The target is an EAL domain-containing protein from Gammaproteobacteria. Its binding site combines a largely hydrophobic helix face, a neighboring β-strand whose backbone is open to pairing, and the loops around them. The target sequence is: MGSPDGYTKIILEVTEHSRILDYPEFRNAVQVIRKMGARLAIDDAGSGYASLQHVIELDADIIKLDLNLIRNIHCDYKKQALAAALVSYAHRVKAQVVAEGVESQEEFSVLKDLKIDKVQGYLIGKPEPWPSVS

The starting design is a 75-residue minibinder: MKKLTKEEALEKLREIAELAERAGDDEIDALEILRKLAPLMKAIAASGLDIEEVFKEEEKRVKPRGALIYFRFAN

This is the structural model for those sequences.
Amino acid sequence: MGSPDGYTKIILEVTEHSRILDYPEFRNAVQVIRKMGARLAIDDAGSGYASLQHVIELDADIIKLDLNLIRNIHCDYKKQALAAALVSYAHRVKAQVVAEGVESQEEFSVLKDLKIDKVQGYLIGKPEPWPSVS
Amino acid sequence: MKKLTKEEALEKLREIAELAERAGDDEIDALEILRKLAPLMKAIAASGLDIEEVFKEEEKRVKPRGALIYFRFAN
């Protein structure tokens, strides 16, 4: 009955450097840690096949888009398509998508249209226009 | 069962963090890290320690340098 509030602030991030030889066993281990209040994030999603394999094989709570996917996304149709696919996937499995390292309004606008949940510490779960125009 | 002190919990967590830091050398499976972490988390909770405080203190001591798994706190 008790709330696991003490564990919800712990995020374990798996990076593209993470070597995972046995995904079923890894998923089982994550479930144990998740029951204790920790969340799993996949970092650098979209940076290559290894990061996409982690996205597909793991039940992450948070999917963090790779910086290179975000950079100049507004003028790169392939980046937009990949990001859209990752967001669609994440939301179907009830994961949040985070974009860190956004540097321009054009990048921000595309990410907002793609329904990204957080941008550089912002929470973008609400249907608002741009949080700040200044 | 013997309760962990905060210092014992930090020492054990540091050992796991050092192992995770070396994981970029292709010798260490990320599963091994989780298999060590889960029992420690259970022991910390069973000892009545503030698990977020323990992890937060260790995060201050360990800088990410290509480790397989980072500890991060959602502030």

All structures and changes in binding described here are computed predictions rather than measurements. Target residues are labelled as such, and all others belong to the binder.

In the starting model, the binder's second helix lays L31, L34, L37 and M41 against a surface that includes target L12, F26 and I33. Its third helix covers target I10, while Y70, R72 and A74 pair through their backbones with the target strand. Each round mutates the working design, meaning the best so far, and its mutations are kept only if they improve on it.

The first round combines L31D and F55Q. L31 rests against target E25 and F26, and F55, in the third helix, against target I10. The variant is expected to be a much weaker binder, and no reliable complex emerges. Both mutations put polar groups at hydrophobic contacts, a plausible cause, though their effects cannot be separated.

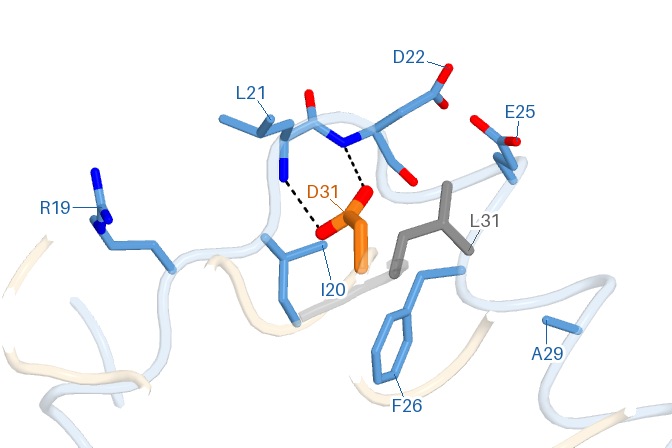
L31D is shown near target E25, F26 and A29, with the old side chain gray, the new one orange and target residues blue. Here and below, any dashes link polar atoms that lie close in one sampled model; some don't hold up in repeat predictions, and the text doesn't count them.

Round two introduces L37A and I69E. L37 contacts target L12 and I33, while the loop residue I69 only grazes target L12, E13 and V14. The calculation strongly disfavors the pair and leaves the binding mode uncertain. Alanine may open a cavity, and glutamate may be repelled by target E13.

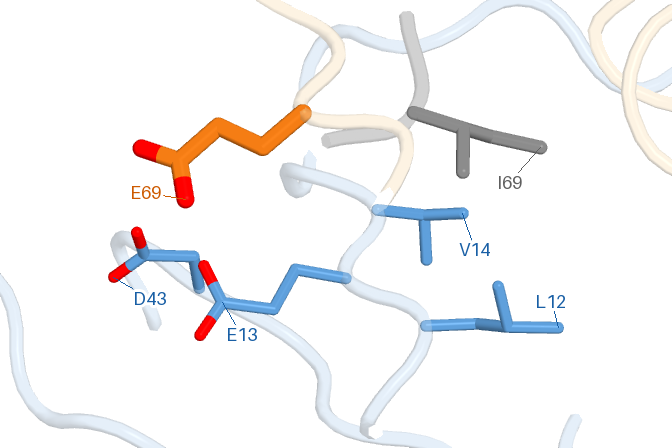
I69E is shown beside target L12, E13 and V14.

Round three makes L37I, E52T, A67Y and F71W. L37 and the strand residue F71 both touch target L12, E52 in the third helix hydrogen-bonds to the backbone of target K9, and A67 brushes target T15 from a loop. A weaker binder is expected. Without a dependable structure, a poorer fit around target L12 is only one possible explanation.

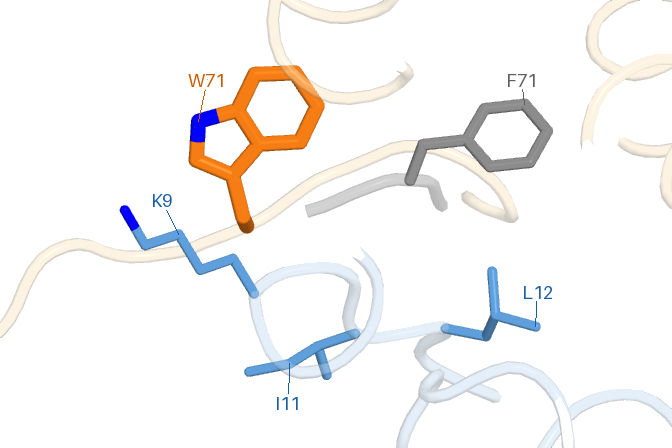
F71W is overlaid on the earlier design's pose, near target K9, I11 and L12.

Round four tests F55L alone, replacing the ring that lies on target I10. It is disfavored by the calculation, and the binder cannot be placed with confidence. Since leucine is also hydrophobic, the size or shape of phenylalanine probably matters here.

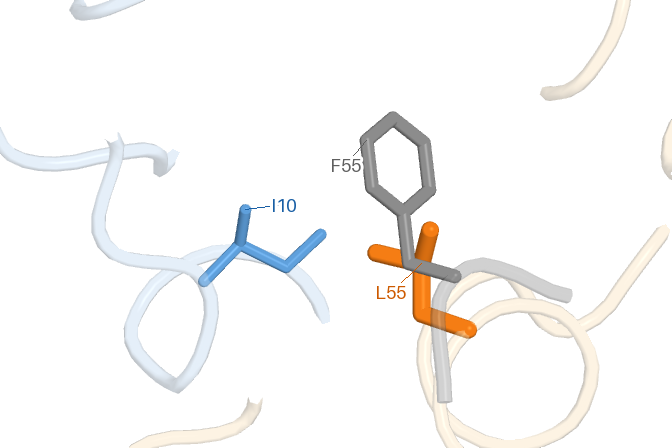
F55L is overlaid on the earlier design's pose, beside target I10.

Round five brings together D29M, L34W, F55Y and L68S. The loop residues D29 and L68 meet target L21 and target H17 and S18, respectively. L34 nestles among target F26, A29, V30 and I33, and F55 covers target I10. This variant is expected to bind much more weakly, and its contacts are unresolved. Tryptophan could overcrowd the space around L34, but any of the four mutations may contribute.

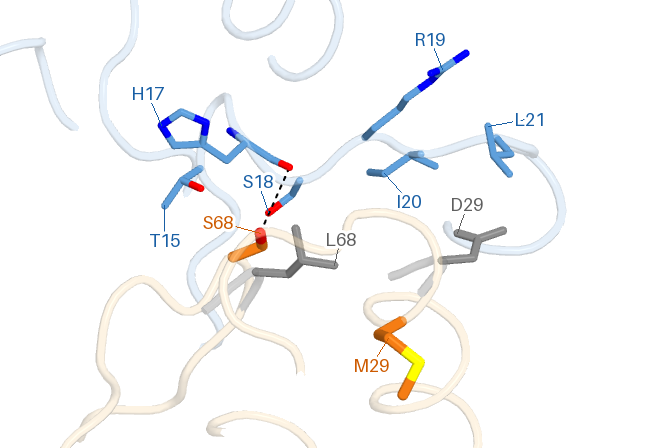
L68S and D29M are shown with target H17, S18 and L21.

In round six, L68T and I69D alter the loop before the binder's strand. The L68 backbone hydrogen-bonds to target T15 and S18, and I69 lightly touches target L12 through V14. The calculation disfavors the change and yields no trustworthy pose. As in round two, an acid near target E13 is a possible culprit.

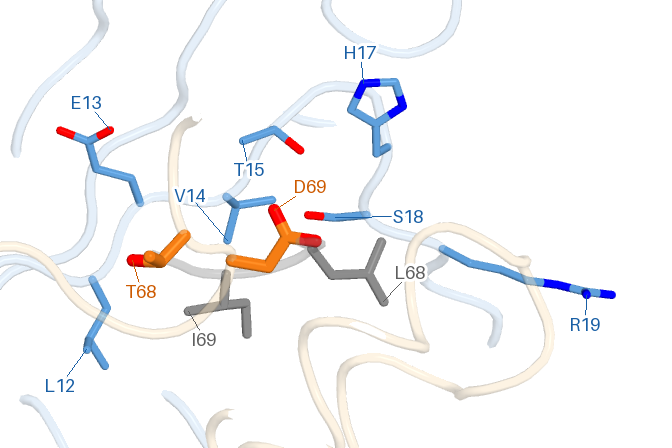
L68T and I69D are overlaid on the earlier design's pose, near target E13, T15 and S18.

Round seven makes K42R in the second helix, where lysine leans on target M36. Predicted binding is essentially unchanged, so K42 stays. Arginine keeps the same contact, presumably because both side chains offer methionine a long aliphatic stem.

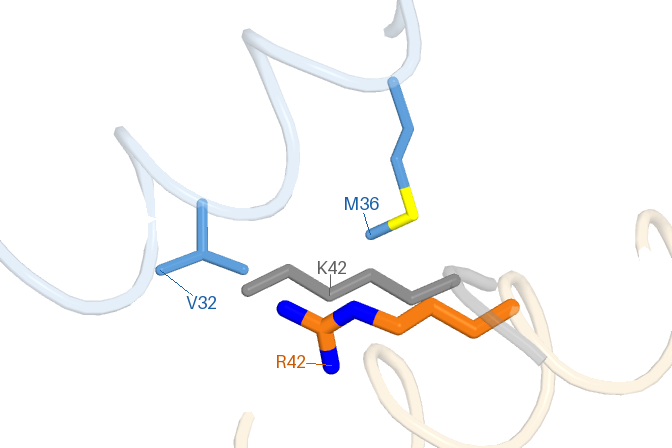
K42R is shown next to target V32 and M36.

Round eight pairs D26E with Y70K. D26 lies in a loop without a persistent target contact, whereas Y70 pairs with the backbone of target E13 and lies against target E13 and T15. The result is expected to be a stronger binder and becomes the working design. K70 preserves the backbone pairing and adds a salt bridge to target D43, while E26 remains unengaged. A positive charge plausibly suits this acidic patch, although neither mutation is tested alone.

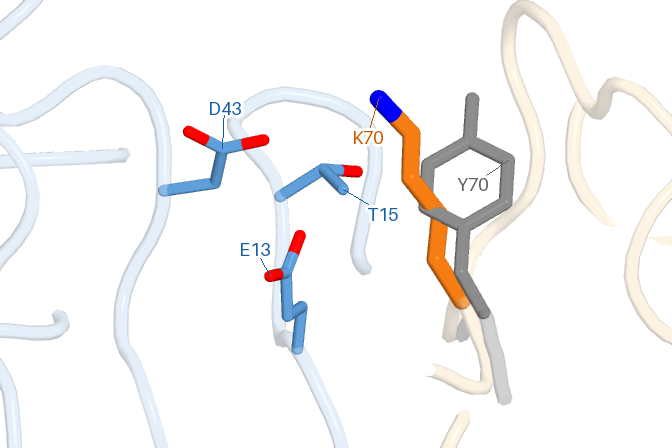
Y70K is shown among target E13, T15 and D43.

Round nine tests L68A, at a leucine that touches target S18 and hydrogen-bonds to it through the backbone. The mutation is favored by the calculation and carried forward. A68 makes backbone hydrogen bonds to target T15 and S18 and contacts target H17. Meanwhile, L34 and I69 replace L37 against target L12. The smaller side chain may let the loop settle closer to the target.

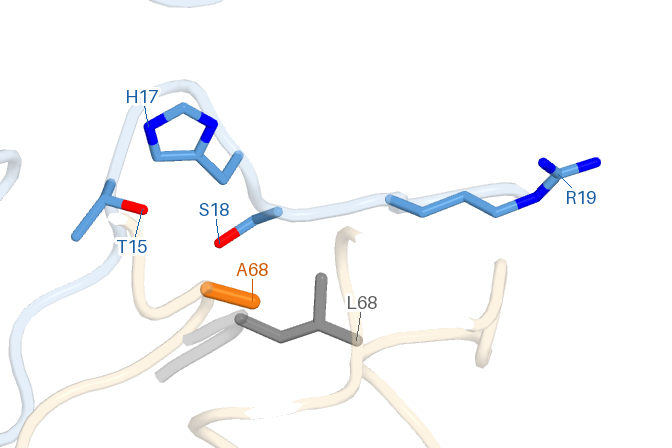
L68A is shown with target T15, H17 and S18.

Round ten combines I51L, E52K, R72Y and F73L. I51 and E52 contact target I10, and F73 contacts target K9. R72 forms salt bridges with target E13 and E100 but sits near the positive target K64. A stronger binder is expected, and all four mutations enter the working design.

L51, K52 and L73 now all touch target I10, and K52 hydrogen-bonds to the backbone of target T8. Y72 lies against target I11 and hydrogen-bonds to target E13, which also gains a salt bridge from K70. Better packing along the strand and relief of charge repulsion may both help, but no single mutation can be credited.

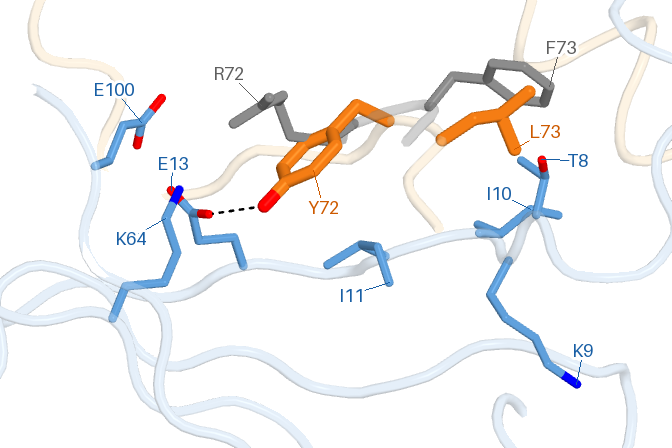
R72Y and F73L are shown with target I10, I11, E13 and K64.

Round eleven introduces E27I, L51I, A74K and N75F. The loop residue E27 forms a salt bridge with target R19, L51 touches target I10, A74 touches target I11, and the terminal N75 hydrogen-bonds to target T8 and K118. The set is strongly disfavored by the calculation. K74 reaches target E100, but the E27 salt bridge and the N75 hydrogen bonds disappear, losses that may outweigh the new ion pair.

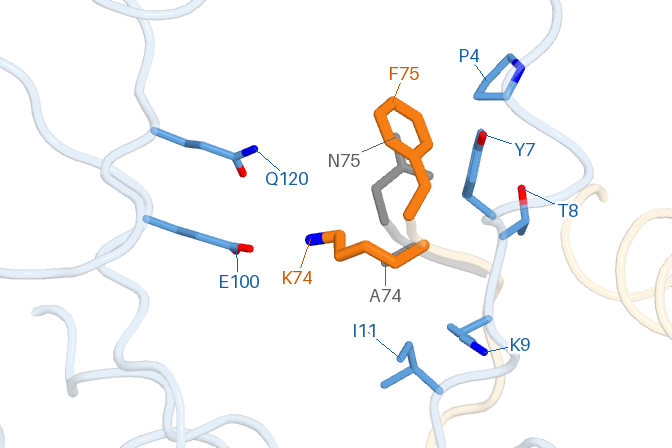
A74K and N75F are shown near target T8, I11 and E100.

Round twelve makes L31F, F55L, L73G and A74V. L31 meets target E25 and F26, F55 and L73 share target I10, and A74 lies on target I11. The variant is expected to be a much weaker binder, with no well-defined complex. F55L is already disfavored alone in the starting design, and glycine may add to the cost by removing packing and loosening the strand.

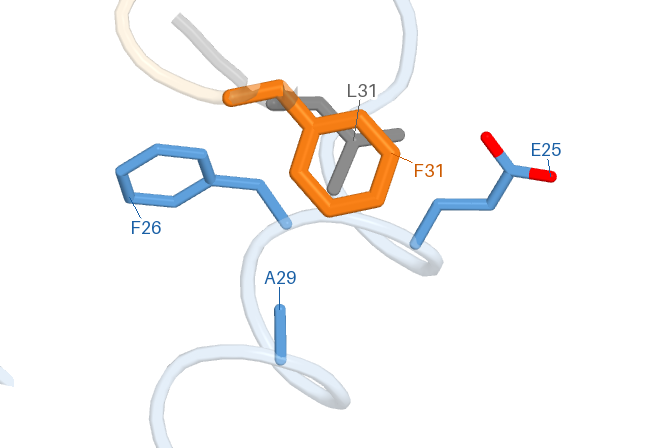
L31F is shown beside target E25, F26 and A29.

Round thirteen couples I28M, at a loop residue that skims target R19, with F55Y, at the ring over target I10. The calculation strongly disfavors the pair, and no reliable pose is found. Tyrosine's hydroxyl may be poorly accommodated in this hydrophobic setting, though an effect of I28M cannot be excluded.

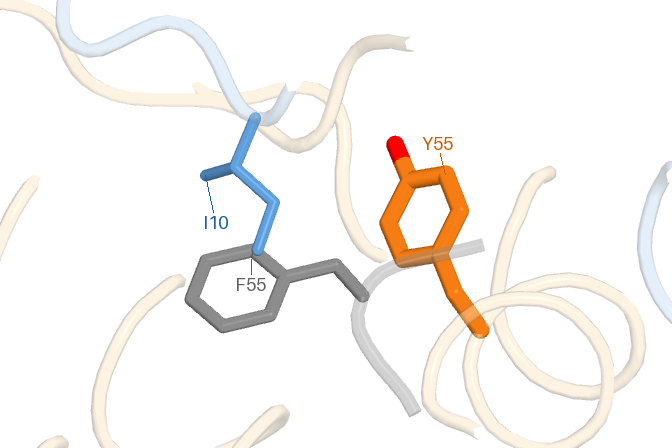
F55Y is overlaid on the earlier design's pose, beside target I10.

Round fourteen tests A30M and E53G. A30, early in the second helix, touches target F26 and pairs with the backbone of target R19, while E53 in the third helix has no lasting target contact. Binding is expected to stay about the same, and neither mutation is kept. M30 gains packing against target S18, R19 and I20, but L34 loses target I33. That loss, or glycine's low helix propensity, may offset any benefit.

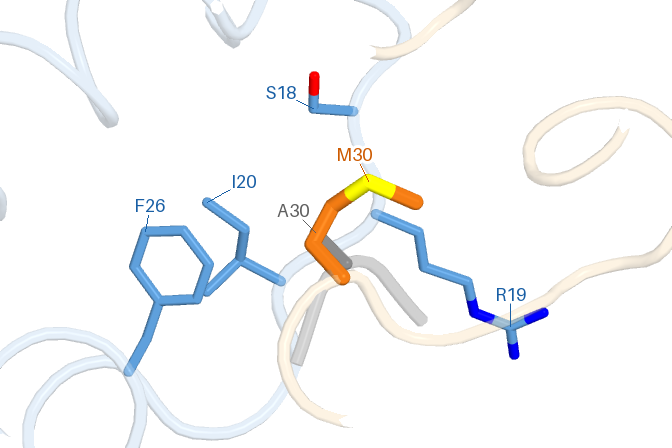
A30M is shown among target S18, R19, I20 and F26.

In round fifteen, E27D shortens the salt-bridge partner of target R19, and L73D replaces a leucine lying on target T8 and I10. A much weaker binder is expected. D27 retains the salt bridge, but D73 loses target I10, and hydrogen bonds from K52 and N75 are lost too. A charge beside the hydrophobic target I10 is the likelier cause, although it is not isolated.

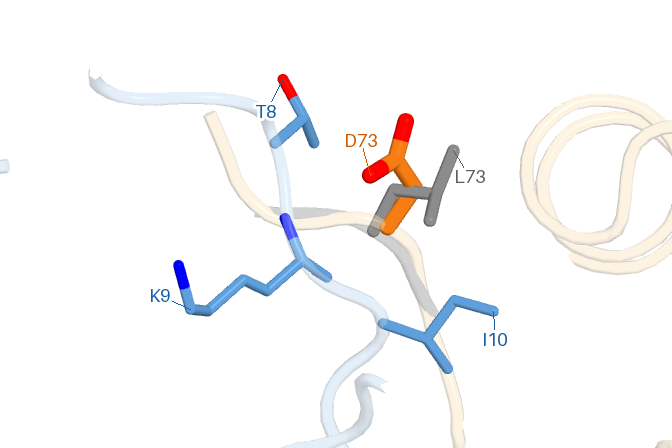
L73D is shown with target T8, K9 and I10.

Round sixteen combines L34E, A38M, K70F and L73F. L34 sits between target L12 and the target helix, A38 touches target I33, K70 forms a salt bridge with target E13, and L73 contacts target T8 and I10. The combination is heavily disfavored by the calculation, leaving the new contacts uncertain. Burying glutamate among hydrophobic residues and removing the lysine charge are both plausible penalties.

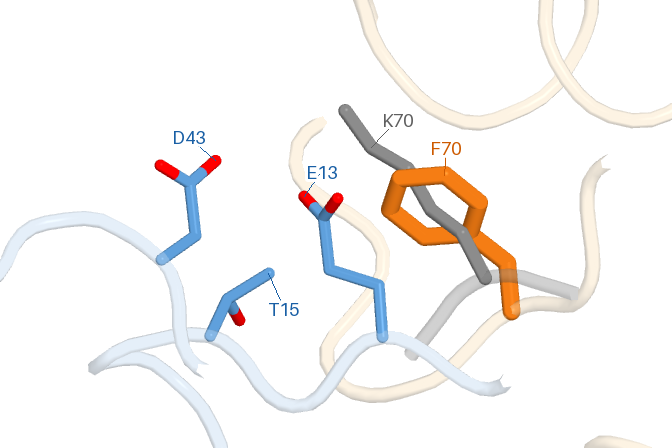
K70F is shown near target E13, T15 and D43.

Round seventeen makes E57L and Y72D. E57, in the third helix, has no stable target partner, while Y72 lies across target I11 and E13. The variant is expected to be a weaker binder. D72 keeps the backbone pairing but loses the ring's contacts and brings negative charge close to target E13 and E100, which probably accounts for the decline.

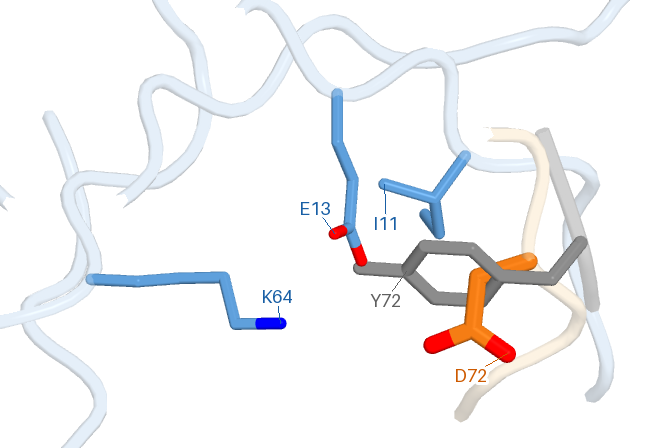
Y72D is shown beside target I11, E13 and K64.

Round eighteen introduces D25P in a loop and K56R in the third helix, where neither original residue consistently touches the target. The pair is favored by the calculation and joins the working design. P25 rests on target H17 and makes a backbone hydrogen bond with target R19, while R56 forms a salt bridge with target D5. L37 also takes over from L34 against target L12. Proline may stiffen the loop usefully and arginine may anchor the helix, but their shares are unknown.

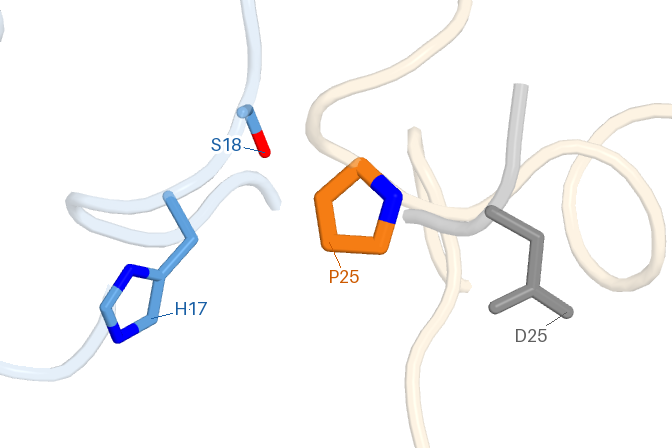
D25P is shown near target H17 and S18, with the old binder overlaid on the new pose.

This design is the best overall and is expected to be a much stronger binder than the starting one. It carries D25P, D26E, I51L, E52K, K56R, L68A, Y70K, R72Y and F73L, giving the sequence: MKKLTKEEALEKLREIAELAERAGPEEIDALEILRKLAPLMKAIAASGLDLKEVFREEEKRVKPRGAAIKFYLAN

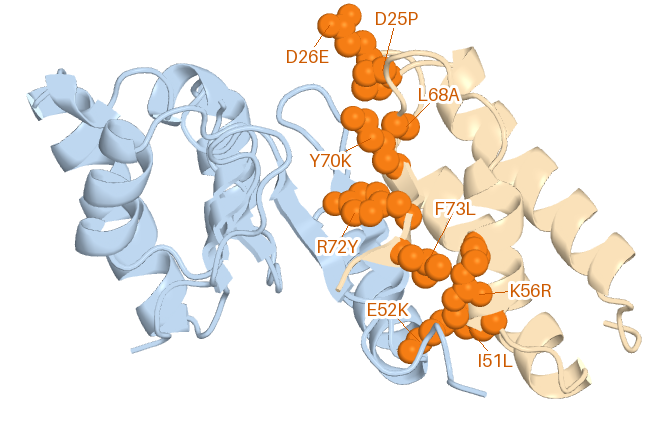
The whole final complex is shown with the target pale blue, the binder pale orange and side chains that differ from the start as orange spheres.

For this target, the predictions favor a binder that pairs its backbone at positions 70, 72 and 74 with target E13, I11 and K9 and covers the adjoining hydrophobic surface. That surface is served by nonpolar side chains: L31, L34 and M41 on the target helix, L37, I69 and F71 on target L12, and L51, F55 and L73 around target I10. Single mutations support phenylalanine over leucine at 55 and alanine over leucine at 68, while lysine and arginine serve about equally at 42.

Evidence from combined mutations is less direct, but it favors lysine at 70 and tyrosine at 72 beside target E13, proline at 25 against target H17, and arginine at 56 near target D5. The calculation disfavors every variant that replaces F55 or L37, as well as those placing an acid at 31, 34, 69, 72 or 73. Charges appear best kept at the rim of the interface, facing an opposite charge, with closely fitting hydrophobic side chains at its center.